# Swapping side chains on an antibody against GST-6.0

The starting design is an antibody Fv set against GST-6.0, a glutathione S-transferase from Gammaproteobacteria. Every structure and binding effect here, however believable, is computed rather than measured.

Target: MKLYYSSGACSLAPHIILAECGEKYTLEKVDLQNKKTESGKDFLLINMKGYVPALELNNKEILTEVGVILQYIAHQHPAAQLVAESNSFEHYKMLEWLSFISSEIHKNFGSLFAPQIPETYVEMIKAKINNRLKVLEQALEGKQYLFANRFTILDAYLFTVLRWAHHLKIPVENFAAVTDYFSRIKERPSVKQAMQEEGLIKP

Starting Fv: VH: EVQLQQSGAELVKPGASVKLSCTASGFTSIAYYAHWVKQRPEQGLEWIGRILPANGEIKYDPKFQGKATITADTSSNSAYLQLSSLTSEDTAVYYCSREDIISSREYWGQGTLVTVSA VL: DIQMTQSPSSLSASLGGKVTITCKASQDIFKYLAWYQHKPGKGPRLLIHYGSESQPGIPSRFSGSGSGRDYSFSISNLEPEDIATYYCLQDKEGYTFGGGTKLEIK

Backbone model:
């Protein structure tokens, strides 16, 4: 499999899962300013939406969208227990969290980069993110992982979006359970491997 | 390799204006702050302000409000600092930097000397 | 307005030695503190961010610690290339540099 990525972007989530399950993968960096891959290809021909991640399968088919890619990779490695059994009630409870992370956290961080956004909307978006962190604080209280007391695709995605809070001055320090959780997931071997491969931390 | 190239030294008269430039090469992120920093002779570093080019958000240190104007041009991968109503207090080296919000990497230009001389 | 008090203003040390520089903020900055190295004729170089997190490519002999209002930066096994001025920077609210510490090797 080939993962199209940008250092520290939401593509880090599927990168972590590829490393966690021991999948064979290659990486291709995307210049998001010029919409070019590092091999010189027009990225818009790979994903017309112009976003990373994009996952090229061995048969050359392309999957896009973080949540879709995470589930696809996880279902290829059921022994790793990164996703619940398809069509089970537990799987739908995971999809609830996946949708929440995508629409309530990831999307709100992305909106802070919208062209010519009014300052009042920036403050409203930051307040909304802060309110969603309160939900996560309650959900993570007394837990090591977001779901099912084990590392799953949800933790890879949540870790990835939480990394952005520091540089956007979202006051994560007000949320002890979220902070402890982030520090714990950061030390996982698959997370370190993915971050090292993206140049985010030292080897 | 990421490089920030700043415009050349400026010798200007009091009361004039000057516009400095900072152009990035090898920089691929769209989520970044472009910063400007001042250093007067034999003095420390002072933060002037920053711009987030993706959305146009700008923040200045209060000391530079009205003195400095920061702009960006994403098509040329450049940021600019304009200084107005120059005085001898504006004689300094001016640095640009880019803070990549997503990767936490930071890059700096070589500095531009502005000399305000009657 | 967050003020930063950096100490000492200058420092002299021997090769192979260890030095420590401190910064105190006027209020809690929640580890939003960075350490920079600045050499004449070059742009500043970010060494440490978020109180203690090293940038990629920075030697392990550079370290940072602290919380709340009180932060420290240390260089162990001093080398000649460490001759520079060092600055802390808070970025909790706005951006404020410390006054700087000029390091000399004797």
């Amino acid at each position: 499999m080939k993962l199209y990525y940008s250092s520290g972007a939401c593509s880090l989530a599927p990168h972590i899962i590829l490393a966690e399950c021991g999948e064979k993968y290659t990486l291709e960096k995307v210049d998001l300013q010029n919409k070019k891959t590092e091999s010189g290809k027009d990225f818009l021909l790979i994903n017309m939406k112009g976003y990373v991640p994009a996952l090229e399968l061995n048969n050359k088919e392309i999957l896009t969208e973080v949540g879709v890619i995470l589930q696809y990779i996880a279902h290829q490695h059921p022994a790793a227990q990164l996703v619940a059994e398809s069509n089970s009630f537990e799987h739908y409870k995971m999809l609830e969290w996946l949708s929440f992370i995508s629409s309530e956290i990831h999307k709100n961080f992305g909106s802070l980069f919208a062209p010519q956004i009014p300052e009042t909307y920036v403050e409203m978006i930051k307040a909304k993110i802060n309110n969603r962190l309160k939900v996560l604080e309650q959900a993570l209280e007394g837990k090591q992982y977001l779901f099912a007391n084990r590392f799953t695709i949800l933790d890879a995605y949540l870790f990835t979006v939480l990394r952005w809070a520091h540089h956007l001055k979202i006051p994560v320090e007000n949320f002890a359970a979220v902070t402890d959780y982030f520090s714990r997931i950061k030390e996982r071997p698959s997370v370190k491997q993915a971050m090292q491969e993206e140049g985010l931390i030292k080897p | 390799e990421v490089q920030l190239q700043q415009s050349g030294a400026e010798l200007v008269k009091p009361g004039a204006s000057v516009k400095l430039s900072c152009t990035a090469s090898g920089f691929t992120s769209i989520a970044y702050y472009a910063h400007w920093v001042k250093q007067r002779p034999e003095q420390g570093l002072e933060w002037i302000g920053r711009i987030l080019p993706a959305n146009g958000e700008i923040k200045y240190d209060p000391k530079f409000q009205g003195k400095a104007t920061i702009t960006a041009d994403t098509s040329s991968n450049s940021a600019y600092l304009q200084l107005s109503s120059l005085t001898s207090e504006d004689t300094a080296v001016y640095y640009c930097s880019r803070e990549d919000i997503i990767s936490s990497r930071e890059y700096w230009g070589q500095g531009t000397l502005v000399t305000v001389s009657a | 307005d967050i003020q930063m008090t950096q100490s000492p203003s200058s420092l002299s040390a021997s090769l192979g030695g260890k030095v420590t520089i401190t910064c105190k903020a006027s209020q809690d900055i929640f580890k939003y503190l960075a350490w920079y190295q600045h050499k004449p004729g070059k742009g500043p170089r970010l060494l440490i961010h978020y109180g203690s997190e090293s940038q990629p490519g920075i030697p392990s002999r550079f370290s940072g610690s602290g919380s709340g209002r009180d932060y420290s930066f240390s260089i162990s096994n001093l080398e000649p290339e460490d001759i520079a001025t060092y600055y802390c920077l808070q970025d909790k609210e706005g951006y404020t540099f410390g006054g700087g510490t000029k390091l000399e090797i004797k």

Antibody residues carry H: (heavy chain) or L: (light chain) and are numbered sequentially along each chain. Target residues have no prefix.

At the start, CDR-H1 lies along D31, L32 and Q33, while CDR-H2 gathers around F113. In CDR-H3, H:I101 rests against F113, H167 and L168, and H:I102 against G8, A9 and W164. The light chain touches H166 and E173 and forms salt bridges with K169 and K186. Each design is compared with the parent sequence, the best one so far.

## Design 1

Q: What does the swap H:Y33T do in CDR-H1?

A: It gives a much poorer predicted binder, with no reliable pose. The tyrosine only grazes L168, so its contacts hardly explain the loss. Its ring may support neighbouring loops.

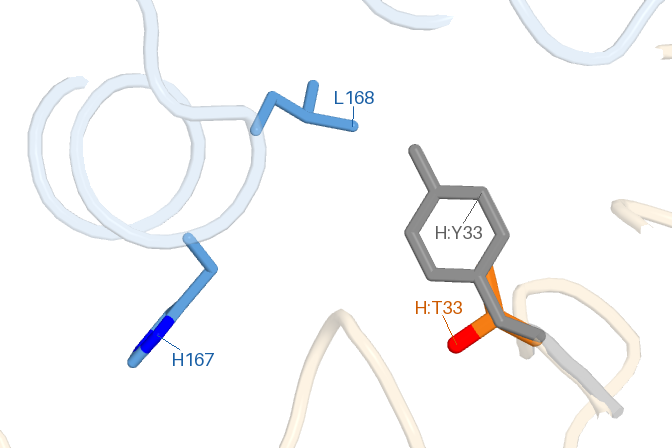
H:Y33T near H167 and L168, with the old side chain gray, the new one orange and target residues blue. These views use one predicted model apiece and draw its polar contacts as dashes; a bond that most other predictions lack is treated as absent in the text.

## Design 2

Q: How does H:L52P fare together with L:S54D?

A: Predicted affinity is far lower, and the complex no longer models convincingly. In the parent sequence, H:L52 leans on F113 and L:S54 brushes K202. Proline might distort CDR-H2, though either swap could be responsible.

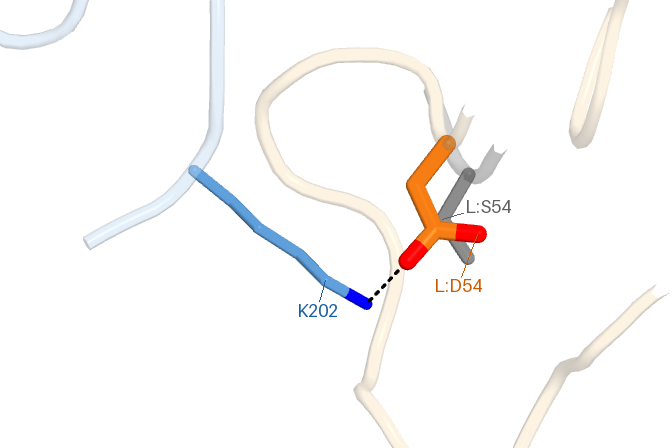
L:S54D beside K202.

## Design 3

Q: What about H:L52F with H:S103D?

A: This pair is far inferior by the score, and its placement is uncertain. Phenylalanine may crowd the leucine's spot against F113, while aspartate adds charge where serine skims S7, R163 and L200.

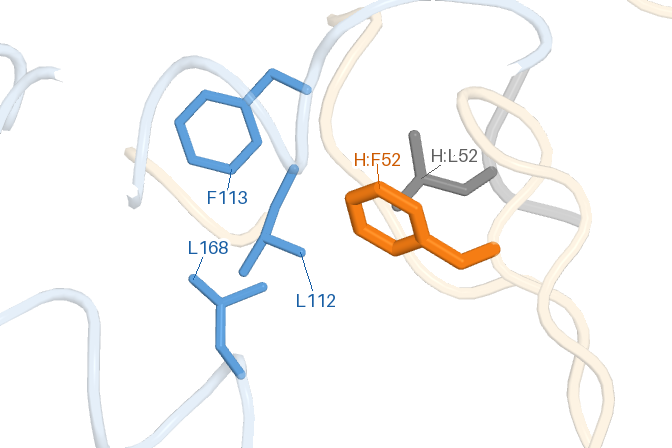
H:L52F with L112, F113 and L168.

## Design 4

Q: What happens with L:Y32H in CDR-L1?

A: The design is a better predicted binder and becomes the parent sequence. Tyrosine makes only glancing contact with H166, I170 and E173, whereas histidine sits against H166 and hydrogen-bonds to it. The smaller ring probably brings a polar atom to the right distance.

Elsewhere, H:Y33 gains a hydrogen bond to the H167 backbone, H:E99 meets H167 and L:S54 settles against K202, although L:D91 loses its packing against K169.

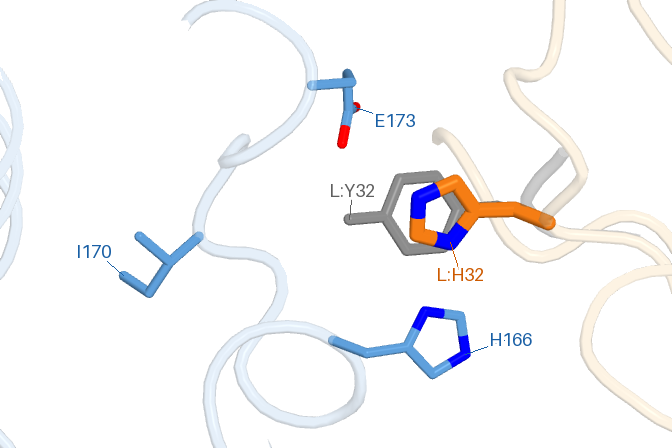
L:Y32H with H166, I170 and E173.

## Design 5

Q: Where do H:Y33P and L:Y50W lead?

A: To much lower predicted affinity and no trustworthy pose. Proline cannot supply the tyrosine's hydrogen bond to the H167 backbone, and tryptophan may fit poorly where L:Y50 rests on H166.

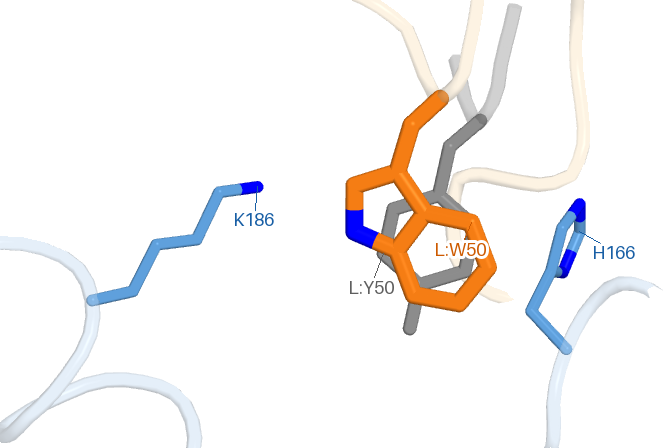
L:Y50W near H166 and K186.

## Design 6

Q: What comes of pairing H:N55D with H:S103R?

A: A far poorer predicted binder, without a dependable pose. H:N55 hydrogen-bonds to the backbones of L112 and Q116 and nestles against F113 and I117. Aspartate lacks its side-chain donor and brings charge to a greasy patch. Arginine may also be too large for the serine's place beside S7.

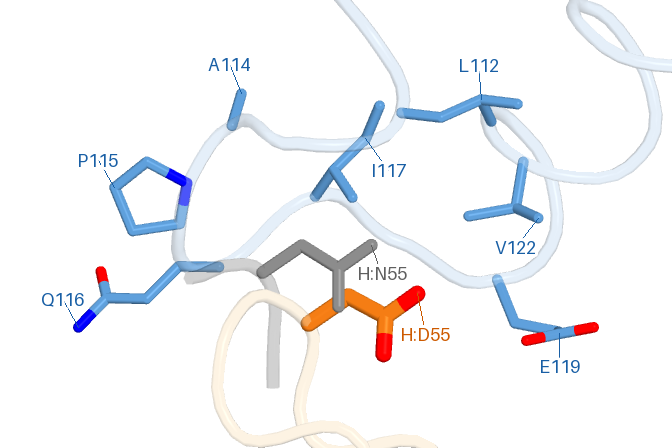
H:N55D among L112, Q116, I117 and their neighbours.

## Design 7

Q: How do L:Y50D and L:Y95R compare with the parent sequence?

A: They are inferior by the score. Aspartate keeps the H166 contact and adds a hydrogen bond, but arginine finds no lasting partner where L:Y95 grazed K169. L:D91 regains its packing against K169, while H:Y33 and H:E99 lose their hydrogen bonds to H167. That loss plausibly outweighs the gains.

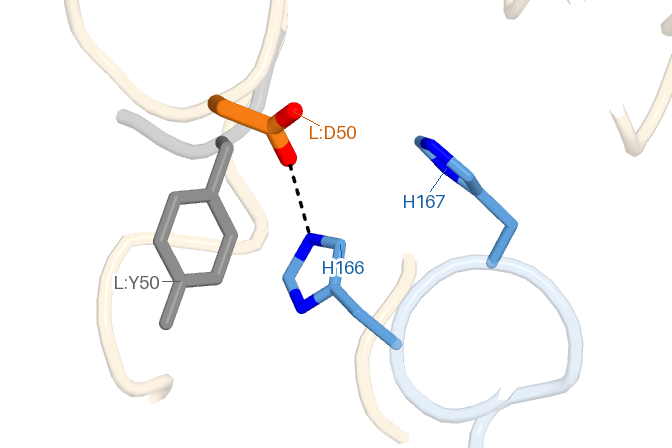
L:Y50D with H166 and H167.

## Design 8

Q: What is the effect of H:L52N plus H:S104V?

A: Predicted affinity is much lower. Asparagine stays against F113 and adds a hydrogen bond to the L112 backbone. Valine still touches H167 but cannot hydrogen-bond to it as serine does.

L:D91 again closes on K169, but H:N55 leaves F113, and the bonds from H:Y33 to H167 and L:H32 to H166 disappear. The polar network around the two target histidines seems costly to disturb.

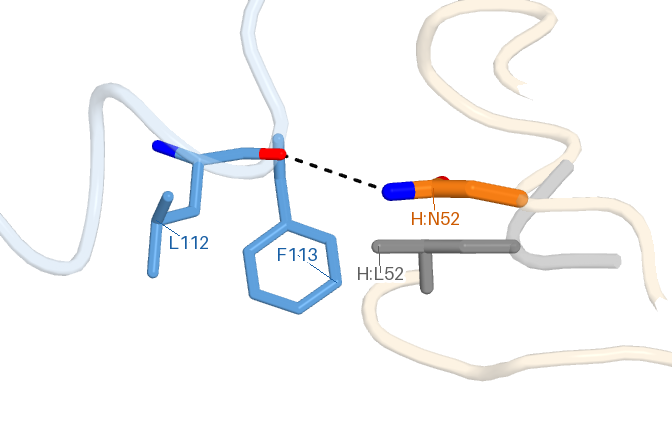
H:L52N beside L112 and F113.

## Design 9

Q: What follows from H:N55Y and H:R105Q?

A: The design is far inferior by the score and has no credible pose. H:R105 only brushes G199, so suspicion falls on the tyrosine, which may be too bulky for the asparagine's close approach to L112, F113, Q116 and I117.

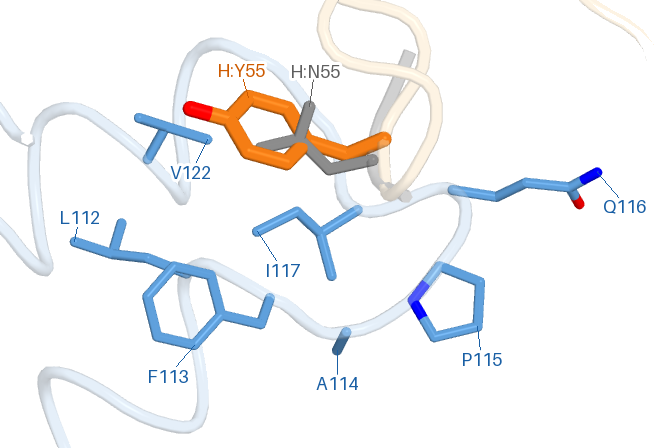
H:N55Y among L112, F113, Q116, I117 and nearby residues.

## Design 10

Q: How does the Fv respond to H:E57G with H:I101D?

A: It is a much poorer predicted binder and cannot be placed with confidence. H:E57 has only faint contact with V122 and K126. H:I101, however, lies against F113, H167 and L168, a largely nonpolar site where burying a carboxylate is likely expensive.

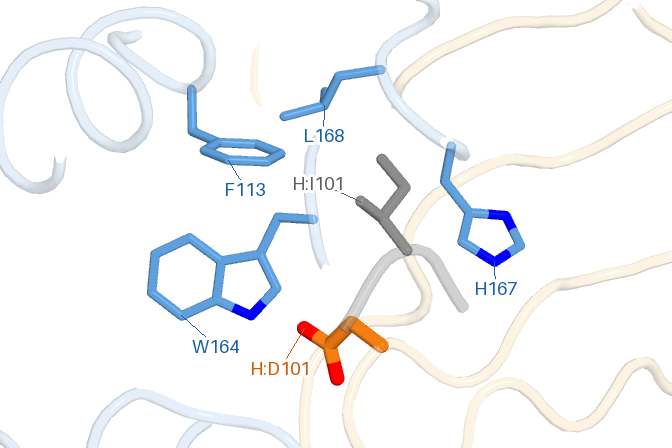
H:I101D, laid onto the earlier design's pose, with F113, W164, H167 and L168.

## Design 11

Q: What does H:R105K do by itself?

A: Predicted affinity is essentially unchanged, and the parent sequence stays. Arginine skims G199, and lysine skims E198 and G199. Both offer a flexible positive charge at what seems a peripheral position.

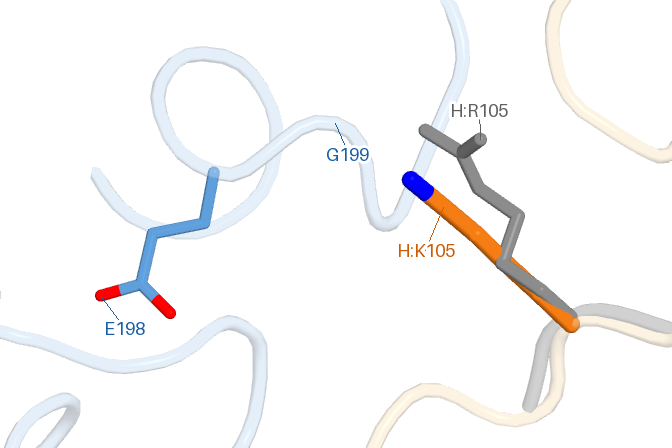
H:R105K near E198 and G199.

## Design 12

Q: And two histidines, H:I101H and L:F30H?

A: Predicted affinity is far lower, with no settled pose. The swaps remove the isoleucine from F113, H167 and L168, and the phenylalanine from E173. Neither is isolated, but a polar residue at H:101 again accompanies a steep drop.

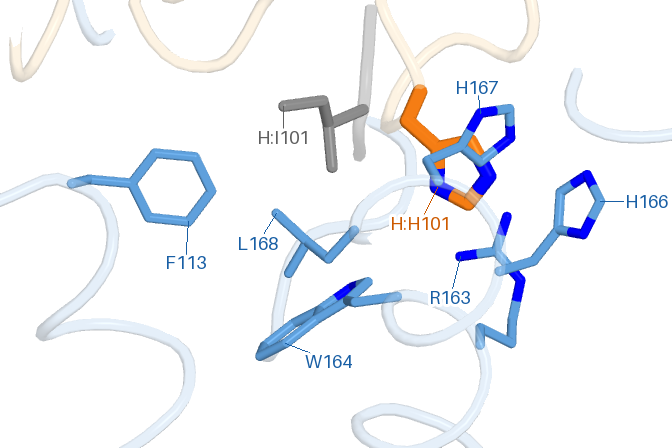
H:I101H, laid onto the earlier design's pose, with F113, H167, L168 and their neighbours.

## Design 13

Q: What results from H:A54E with H:I102F?

A: The pair is superior by the score, and both swaps carry forward. Glutamate touches F113 as alanine does. Phenylalanine keeps the isoleucine's contacts with G8, A9 and W164 and its backbone hydrogen bond to R163, perhaps filling the space more fully.

New hydrogen bonds join framework residue H:N77 to Q33 and L:H32 to E173. The contacts do not reveal which swap helps.

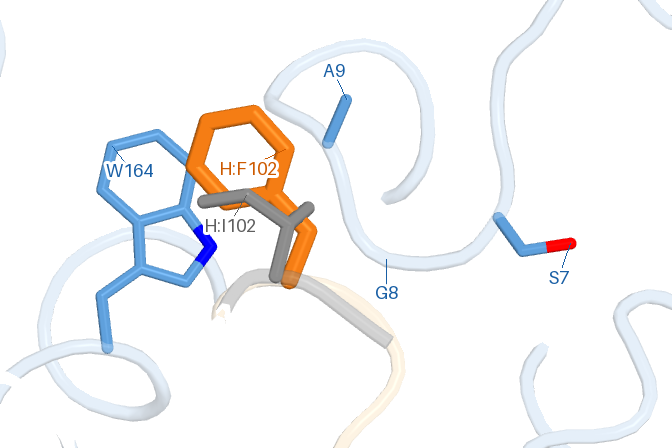
H:I102F with S7, G8, A9 and W164.

## Design 14

Q: What if H:N55S is combined with H:F102M?

A: The result is a better predicted binder and the new parent sequence. Serine gives up the hydrogen bond to L112, stays against F113 and I117, and pairs its backbone with those of Q116 and I117. A small neutral residue may let the loops draw closer, which fits the results with aspartate and tyrosine.

Methionine preserves the phenylalanine's contacts and may mould to them more easily, so the credit cannot be assigned.

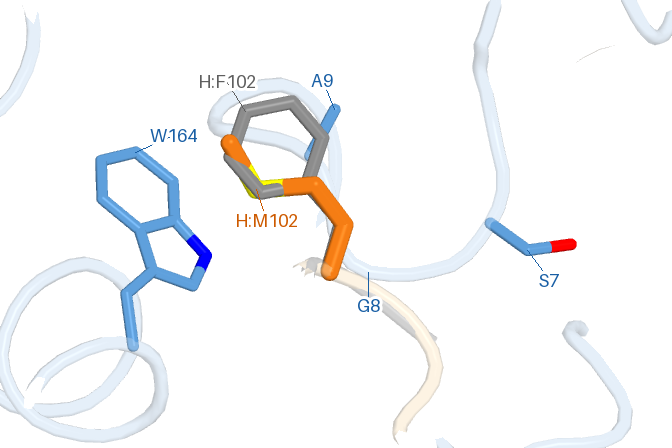
H:F102M with S7, G8, A9 and W164.

## Design 15

Q: How does H:S103D fare alongside L:E53Q?

A: It makes a much poorer predicted binder. Aspartate touches S7 as serine does, but neutral glutamine loses the salt bridge to K186. CDR-H1 also shifts: H:F27 meets V30, D31 and E38, while H:T28 loses its packing against D31, and H:S29 and H:N77 lose their bonds to Q33. The missing bridge is a plausible cause, but H:S103D also features in design 3.

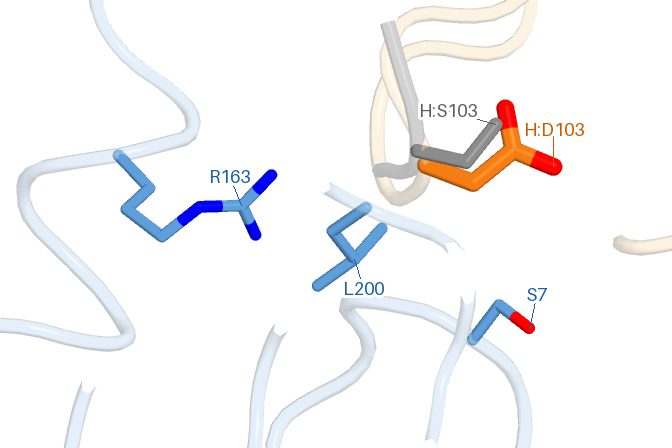
H:S103D near S7, R163 and L200.

## Design 16

Q: What do H:T28D and H:S104E bring?

A: Predicted affinity is higher, and both swaps are kept. Aspartate retains the threonine's D31 contact and backbone bond with L32, and adds a salt bridge to K29. Glutamate retains the serine's contact and hydrogen bond with H167, and adds a salt bridge to R163. Each acid finds a positive partner without sacrificing old contacts, which probably explains the gain.

H:Y33, L:K92 and L:Y95 also settle against H167, E173 and K169 respectively, while H:R105 loses a hydrogen bond to the G199 backbone.

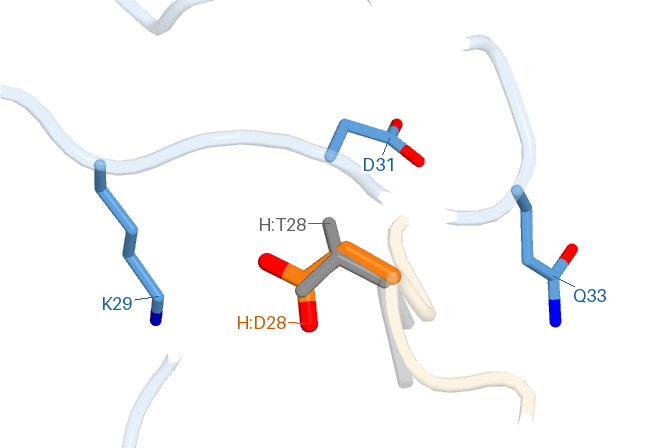
H:T28D with K29, D31 and Q33.

## What this target wants

Design 16 is the best overall, a far better predicted binder than the start, with a confidently modelled interface. It carries H:T28D, H:A54E, H:N55S, H:I102M, H:S104E and L:Y32H.

Final Fv: VH: EVQLQQSGAELVKPGASVKLSCTASGFDSIAYYAHWVKQRPEQGLEWIGRILPESGEIKYDPKFQGKATITADTSSNSAYLQLSSLTSEDTAVYYCSREDIMSEREYWGQGTLVTVSA VL: DIQMTQSPSSLSASLGGKVTITCKASQDIFKHLAWYQHKPGKGPRLLIHYGSESQPGIPSRFSGSGSGRDYSFSISNLEPEDIATYYCLQDKEGYTFGGGTKLEIK

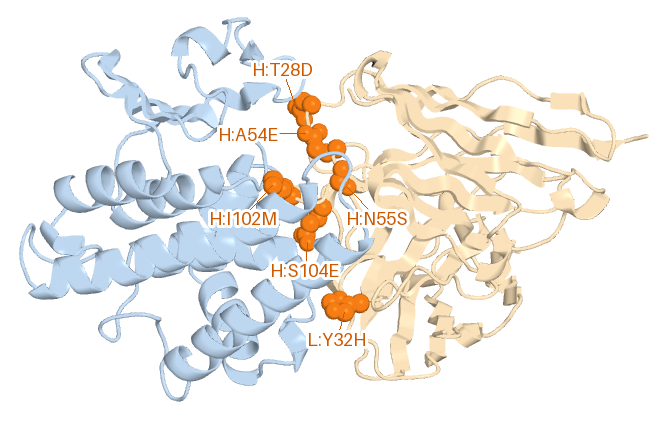
The final complex, with the target pale blue, the binder pale orange and side chains that differ from the start as orange spheres.

The predictions favor a nonpolar centre: leucine at H:52 and isoleucine at H:101 against F113, and a sizeable hydrophobic residue such as methionine at H:102 against G8, A9 and W164. Beside them, a small neutral H:55 suits backbone pairing with Q116 and I117.

They also favor hydrogen bonds to the target's histidines, from L:H32 to H166 and from H:Y33, H:E99 and H:E104 to H167, with L:Y50 resting on H166. Acids fit where a positive partner waits: H:D28 with K29, H:E104 with R163, L:E53 with K186 and L:D91 with K169.

The changes to avoid, mostly inferred from paired swaps, are polar residues at H:101, bulk or charge at H:55, charge at H:103, replacing H:Y33 or H:L52, and any swap that trades the H167 network for one new hydrogen bond.